The surface covered on the bacterial ribonuclease VapC22 is a patch of largely hydrophobic helical side chains, bordered by loops that offer exposed backbone and acidic groups. An 85-residue minibinder lays its first helix across it.

Target sequence: MKLLLDTHTLLWLVEGDAKLTERAADVVADSEAELFLSPASCWELGIKVGLGKIQLQEPLVDYLHDAVRLYELTVLPIGFAHVARVATLPHHHKDPFDRLLVAQALENGLTLLSGDKQLDAYGVARIW

Starting binder: SEEEIAKKRKKYRRKSQIVYNRQRHEYRKELNAYLSDYRKKNGLASDAEDAEVRKAKRKFDEKLEKLRPVVKPEEERLFQEDIAQ

Predicted complex (target, then binder):
């Protein structure tokens, strides 16, 4: 199963927050799971750290490298096809980071690992 | 097979890390609750640092260090059990 993490899922996974459901934790641990991380989520995290809305226990770059290494995340580059898909998405909500994740998931046949039920409106596969 | 061994090792590594992260999170919550109460009872600022605060933080670090062997030994033990089959 090919899973794309959103920003909160990454944070809760690494921090051990109980908001990561047992189901989400089980699919992450599954040896058949391929875990993907978008630069969009990395950028969103960087913005929130810079604004003081999130405090990490280590520098951001080390945090990201450690997460990628420990969970064998594949960083999925943002391509023109993803950008073009965003432009045609219905306007169910305005979060540009979520819209880009949806576009990447749809273009690459990924399932979002996200607790945000609003994303279901886009017709993207989602597990939580 | 080598592929099956790699998959089992990957699964155990991921599970061990998730378990460690969750236990660390619970210990951090306990520490934060203790420090909040201690600072309030002693009329200290919410970010005050004194000898008791530093001592509590060192004890938290010691708890985390004890957890790390559980992650590594459990992962190795489960892996050795799998390859013995």
């Amino acid at each position: 199963m090919k899973l794309l993490l959103d920003t909160h899922t990454l944070l809760w996974l690494v921090e051990g927050d109980a908001k990561l459901t047992e189901r989400a934790a089980d699919v992450v641990a599954d040896s058949e799971a391929e875990l993907f991380l978008s630069p969009a989520s990395c950028w969103e995290l960087g913005i929130k750290v810079g604004l003081g809305k999130i405090q990490l226990q280590e520098p951001l770059v080390d945090y990201l490298h450690d997460a990628v290494r420990l969970y064998e995340l594949t960083v999925l580059p943002i391509g023109f096809a993803h950008v073009a898909r965003v432009a045609t998405l219905p306007h169910h909500h305005k979060d540009p980071f979520d819209r880009l994740l949806v576009a990447q998931a749809l273009e690459n046949g990924l399932t979002l690992l996200s607790g945000d039920k609003q994303l279901d409106a886009y017709g993207v596969a989602r597990i939580w | 097979s080598e592929e099956e061994i790699a998959k089992k090792r990957k699964k155990y590594r991921r599970k061990s890390q998730i378990v460690y992260n969750r236990q660390r999170h619970e210990y951090r919550k306990e520490l934060n609750a203790y420090l909040s109460d201690y600072r309030k009872k002693n009329g200290l600022a919410s970010d005050a640092e004194d000898a008791e605060v530093r001592k509590a933080k060192r004890k938290f670090d010691e708890k985390l260090e004890k957890l790390r062997p559980v992650v590594k030994p459990e992962e190795e033990r489960l892996f050795q059990e799998d390859i013995a089959q």

The structures are predictions, and every effect on binding is a computed judgment of the modelled interface, not a measurement.

In the middle, binder Ile18 rests on target Leu13 and Ala25, while binder Arg14 and Asn21 hydrogen bond to the target's backbone. Below, target residues are labelled as such and all others are the binder's. Each variant is made from and compared with the reference, the best design so far.

The first variant has methionine in place of Arg13, alanine in place of Lys15 and glutamate in place of Arg22. The arginines form salt bridges with target Glu72 and Glu22 respectively, and the lysine lies against target Ala29. As a result of these changes, predicted affinity is lost. Both bridges disappear, and removing positive charge beside an acidic surface is the likely cost.

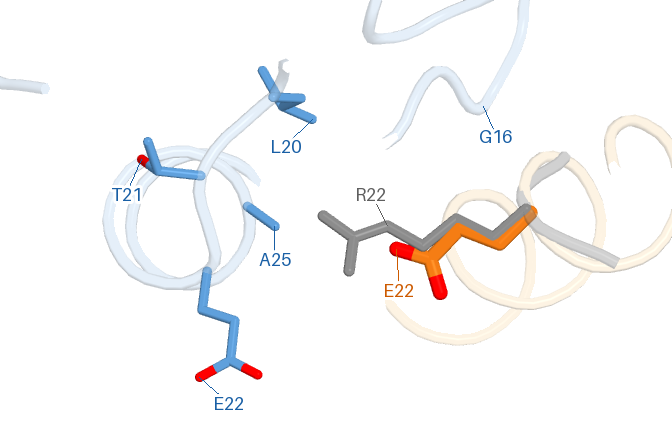
Glutamate (orange) in place of binder Arg22 (gray), with target Gly16, Leu20 and Glu22 among the residues in blue. Throughout, dashed lines are the polar contacts of just the one model drawn; the text goes by what most predictions agree on, which may be fewer bonds.

Next come glutamate in place of Lys11, which grazes target Ala29 and Ser31, and phenylalanine in place of Arg24, which hydrogen bonds to the backbone of target Val14. In this binder, the pair sharply reduces predicted binding. The complex cannot be modelled with confidence, so contacts offer no explanation.

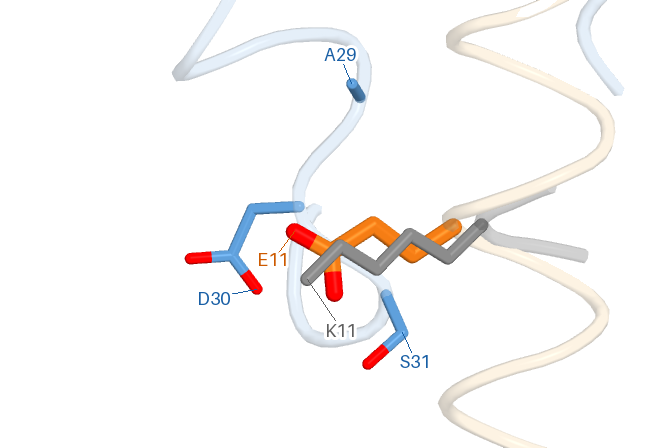
Glutamate in place of binder Lys11, with target Ala29, Asp30 and Ser31.

Phenylalanine in place of Arg24 is now paired with histidine in place of Lys7, which touches target Ser31 and forms a salt bridge with target Glu32. This leaves a much weaker binder in the prediction, again without a reliable placement. The shared phenylalanine is a suspect, but neither variant isolates it.

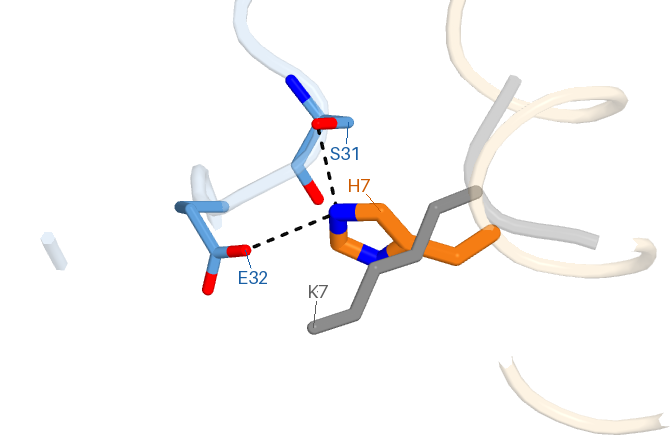
Histidine in place of binder Lys7, with target Ser31 and Glu32.

Arg14 hydrogen bonds to the backbone of target Val28, Asp30, Ala33 and Tyr71, and Arg28 leans on target Gln57. With methionine in place of Arg14 and serine in place of Arg28, computed affinity is neither appreciably gained nor lost, and the reference stays. Ser28 makes no lasting contact, but Met14 lies against target Ala29, Tyr71 and Glu72, and Arg13 reaches the backbone of target Leu70. These contacts may offset the lost hydrogen bonds.

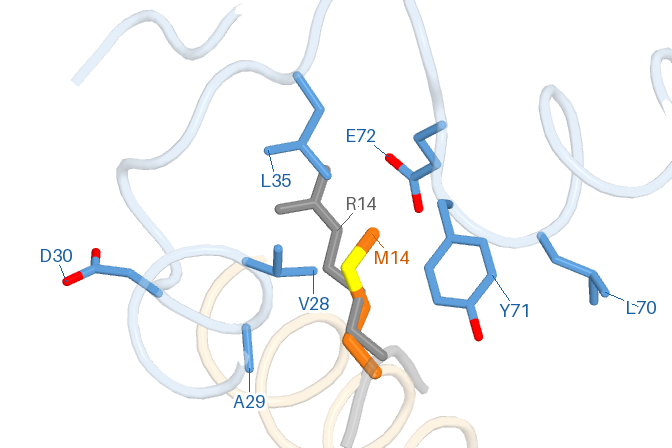
Methionine in place of binder Arg14, with target Val28, Ala29, Tyr71 and Glu72.

Tyrosine in place of Lys7 and lysine in place of Arg28 alter opposite ends of the interface, at target Glu32 and Gln57. The combination reduces modelled binding. Tyr7 touches target Ser31 and Glu32 and makes a backbone hydrogen bond with the serine, while Lys28 hardly reaches the target. Since the previous variant tolerates losing Arg28, the missing Lys7 salt bridge is the likelier cause.

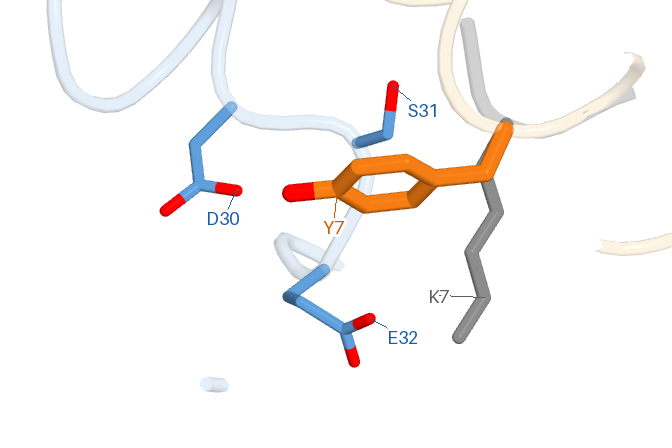
Tyrosine in place of binder Lys7, with target Asp30, Ser31 and Glu32.

Lys10 pairs with target Glu72, and Asn21 hydrogen bonds to target Tyr71 and the backbone of target Leu13 and Val14. Arginine in place of Lys10 with aspartate in place of Asn21 leaves a binder predicted to be stronger, and this becomes the reference. Arg10 keeps the salt bridge and adds packing against target Glu72. Asp21 gives up the backbone bonds but touches target Val14 and still bonds to target Tyr71. Arginine's broad guanidinium may help, as may a carboxylate well suited to a tyrosine hydroxyl.

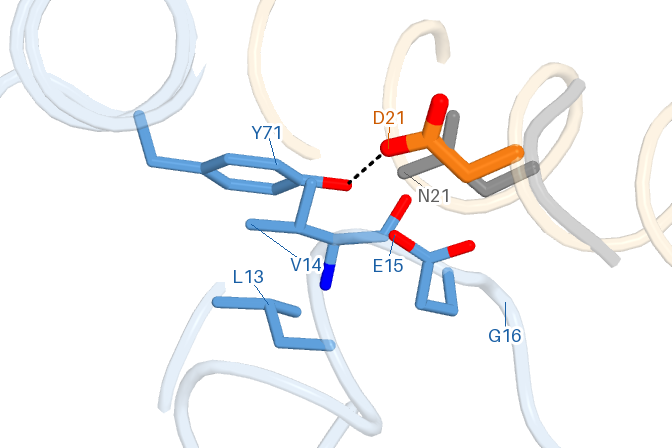
Aspartate in place of binder Asn21, with target Leu13, Val14 and Tyr71.

In this reference, Lys11 touches target Ser31, Arg13 only brushes target Glu72, and Gln17 lies across target Leu70 and Tyr71. As a result of asparagine in place of Lys11, lysine in place of Arg13 and valine in place of Gln17, much predicted affinity is lost. No dependable arrangement emerges to show why, though valine is both short and a poor helix former.

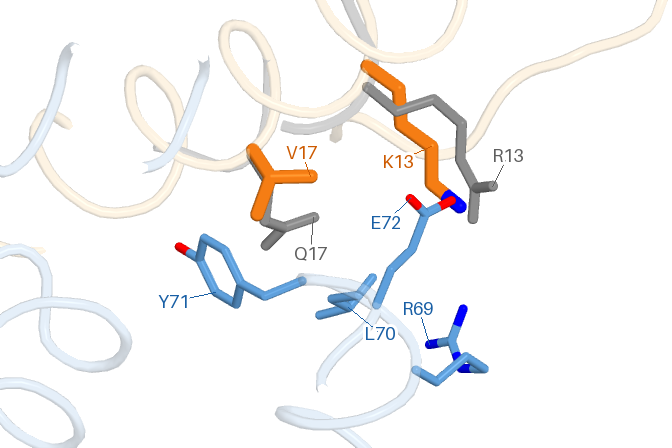
Valine in place of binder Gln17 and lysine in place of binder Arg13, with target Leu70, Tyr71 and Glu72.

Leucine in place of Arg14 and tryptophan in place of Gln17 change neighbours that both engage target Tyr71. Together they greatly reduce computed binding. Trp17 keeps the glutamine's contacts, but Leu14 merely touches target Ala29 and Tyr71, and Ile18 loses its packing with target Val28 and its backbone bond with target Tyr71. Because methionine is tolerated at position 14, branching there or bulk at 17 may be disturbing the helix's fit.

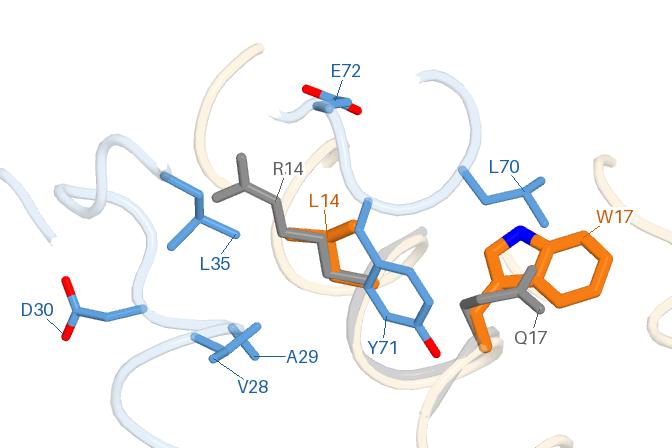
Leucine in place of binder Arg14 and tryptophan in place of binder Gln17, with target Val28, Ala29, Leu70 and Tyr71.

Another variant has lysine in place of Glu3, phenylalanine in place of Tyr20 and asparagine in place of His25. Only the histidine has steady contacts, bonding to the backbone of target Glu15 and touching target Gly16 and Asp17. The changes leave a stronger binder by prediction, and all three enter the reference. Asn25 sits on target Gly16 and bonds to its backbone. A smaller polar group may suit this loop, although the other changes could act indirectly.

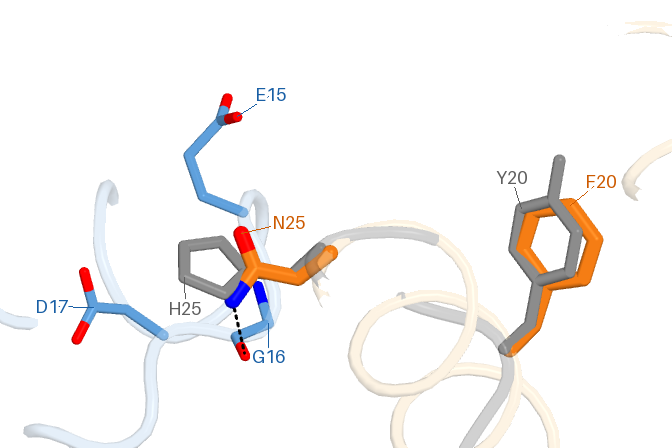
Asparagine in place of binder His25 and phenylalanine in place of binder Tyr20, with target Glu15, Gly16 and Asp17.

Lysine in place of Arg24, the backbone partner of target Val14, comes with isoleucine in place of Lys8 and phenylalanine in place of Tyr34, both off the interface. Predicted affinity is essentially neither gained nor lost, so none is kept. None of the new residues holds a target contact, which suggests that the Arg24 hydrogen bond is dispensable.

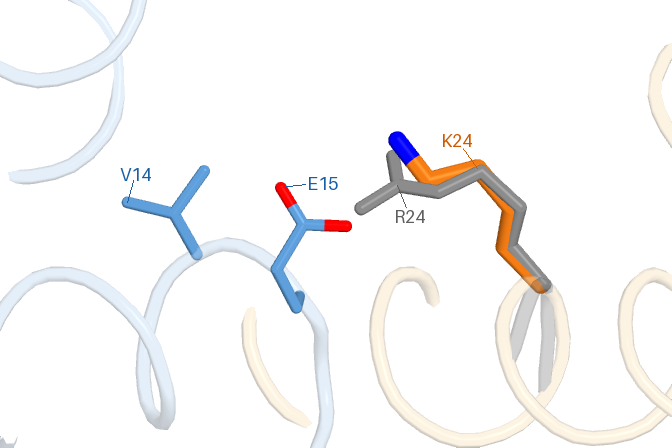
Lysine in place of binder Arg24, with target Val14 and Glu15.

Methionine in place of Arg14 returns with lysine in place of Arg22 and leucine in place of Arg24. Arg14 and Arg24 bond to target backbone, and Arg22 pairs with target Glu22. In this binder, the set reduces predicted binding. Met14 packs as before, Leu24 makes no steady contact, and Lys22 touches target Gly16 without forming the salt bridge. Earlier variants tolerate losing Arg14 or Arg24, so that bridge is a plausible cause, though the losses may simply accumulate.

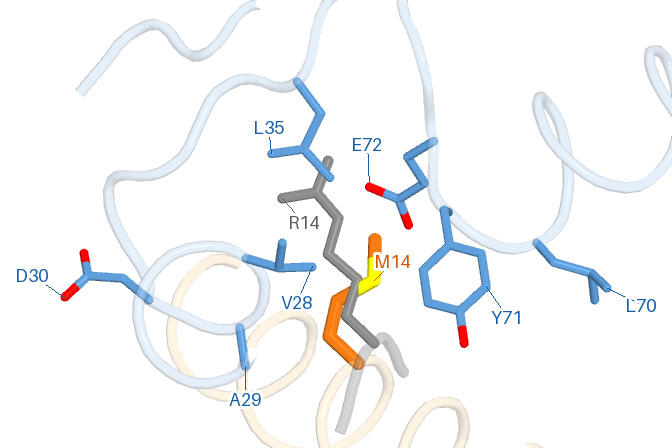
Methionine in place of binder Arg14, with target Ala29, Leu35, Tyr71 and Glu72.

Lys7 pairs with target Glu32, Arg10 now bonds to the backbone of target Ser31 and Ala33, and Gln17 covers target Leu70 and Tyr71. Asparagine in place of Lys7, histidine in place of Arg10 and valine in place of Gln17 leave a binder expected to be far weaker. Asn7 and His10 hydrogen bond to target Glu32 and Glu72 respectively, Val17 touches only target Tyr71, and Ile18 leaves target Leu13. Weaker charge pairing and poorer central packing probably both contribute.

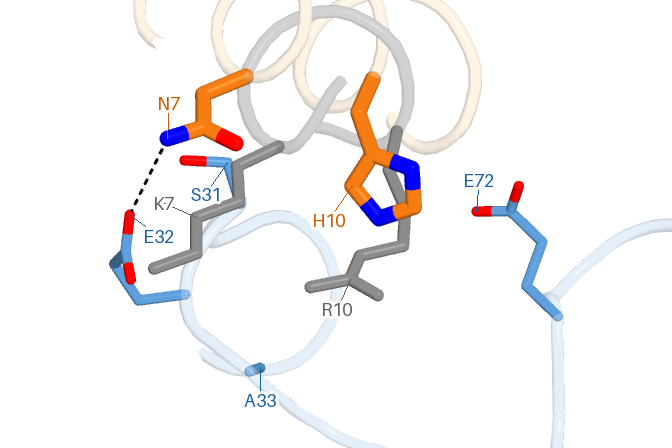
Histidine in place of binder Arg10 and asparagine in place of binder Lys7, with target Ser31, Glu32, Ala33 and Glu72.

Lys11, Arg13 and Lys15 meet target Ser31, Glu72 and Ala29 respectively. With phenylalanine in place of Lys11, histidine in place of Arg13 and glutamate in place of Lys15, a great deal of modelled affinity is lost. Phe11 and Glu15 both touch target Ala29, and His13 trades the salt bridge for a bond to the backbone of target Leu70. The helix becomes much less positive, which probably suits the acidic loops poorly.

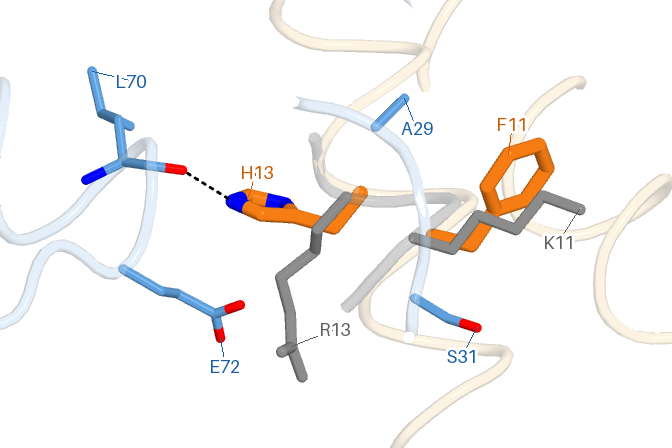
Phenylalanine in place of binder Lys11 and histidine in place of binder Arg13, with target Ala29, Ser31, Leu70 and Glu72.

Lysine in place of Arg10 restores the original residue where arginine bonds to target Ser31 and Ala33. With it come aspartate in place of Asn32 and glutamate in place of Asp82, both outside the interface. The combination reduces computed binding. Lys10 still touches target Glu72 but lacks the backbone bonds, which argues for the guanidinium's extra hydrogen bond donors.

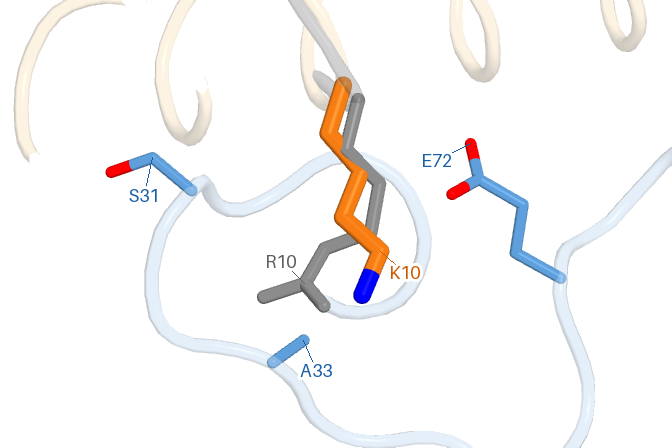
Lysine in place of binder Arg10, with target Ser31, Ala33 and Glu72.

Aspartate in place of Asn32 appears again, with glutamate in place of Gln23 and, in the second helix, alanine in place of Pro69. None of the old residues steadily contacts the target. The changes leave a stronger binder in the model, and it becomes the reference. The new residues also stay clear of the target, so contacts do not explain the gain. Removing a helical proline might steady the fold.

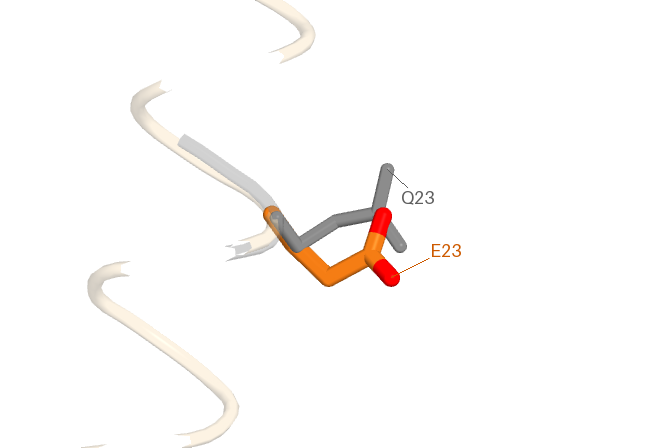
Glutamate in place of binder Gln23, with no target residue near enough to draw.

Ile18 nestles among target Leu13, Ala25, Val28 and Tyr71, flanked by Lys11 on target Ser31 and Arg22 paired with target Glu22. As a result of glutamate in place of Lys11, valine in place of Ile18 and leucine in place of Arg22, predicted affinity falls steeply. The binder has no trustworthy placement, so reduced packing and lost positive charge remain guesses at the cause.

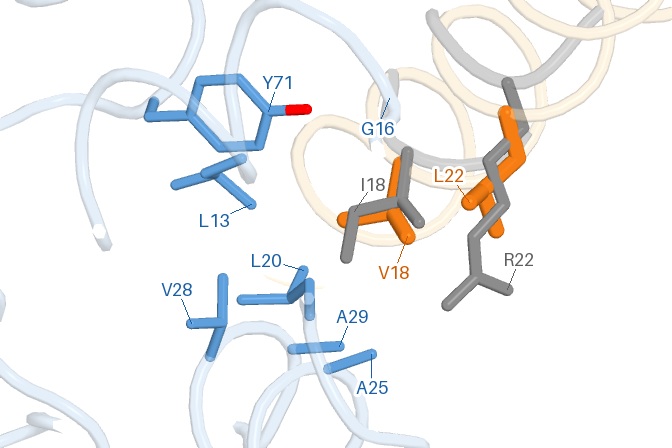
Valine in place of binder Ile18 and leucine in place of binder Arg22, with target Leu13, Gly16, Ala25, Val28 and Tyr71.

The best design overall carries Lys3, Arg10, Phe20, Asp21, Glu23, Asn25, Asp32 and Ala69. Its interface is confidently modelled, and it is predicted to bind far better than the starting binder.

Final binder: SEKEIAKKRRKYRRKSQIVFDRERNEYRKELDAYLSDYRKKNGLASDAEDAEVRKAKRKFDEKLEKLRAVVKPEEERLFQEDIAQ

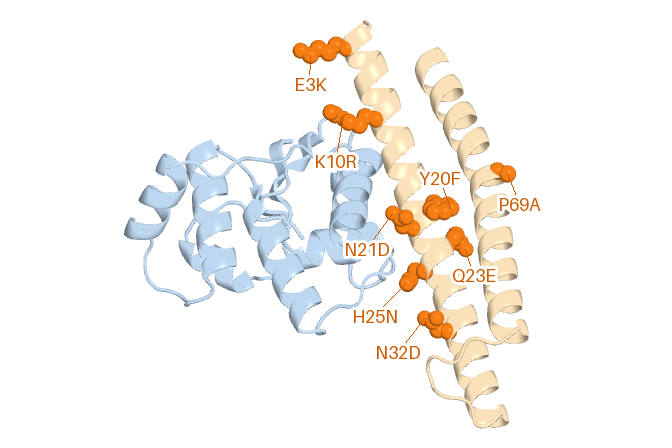
The final complex, with the target pale blue, the binder pale orange and side chains that differ from the start as orange spheres.

Against this face of VapC22, the predictions favor a helix with a well-packed centre and basic flanks. Ile18 covers target Leu13, Ala25, Val28 and Tyr71, Gln17 lies on target Leu70 and Tyr71, and Asp21 hydrogen bonds to the same tyrosine. Long positive side chains suit the rim: Lys7 for target Glu32, Arg10 and Arg13 around target Glu72, and Arg22 for target Glu22, with Lys11 and Lys15 in between. Arg14 bonds extensively to target backbone, though methionine can stand in for it in at least one setting. Asparagine fits at position 25, and the contacts of Arg24 and Arg28 appear less important.

The predictions disfavor stripping positive charge from this face, putting valine at 17 or 18, pairing leucine at 14 with tryptophan at 17, and placing aromatic rings at 7, 11 or 24. They also suggest that positions outside the interface are worth varying. Because every change comes with others, these preferences are firmer for the combinations than for any single residue.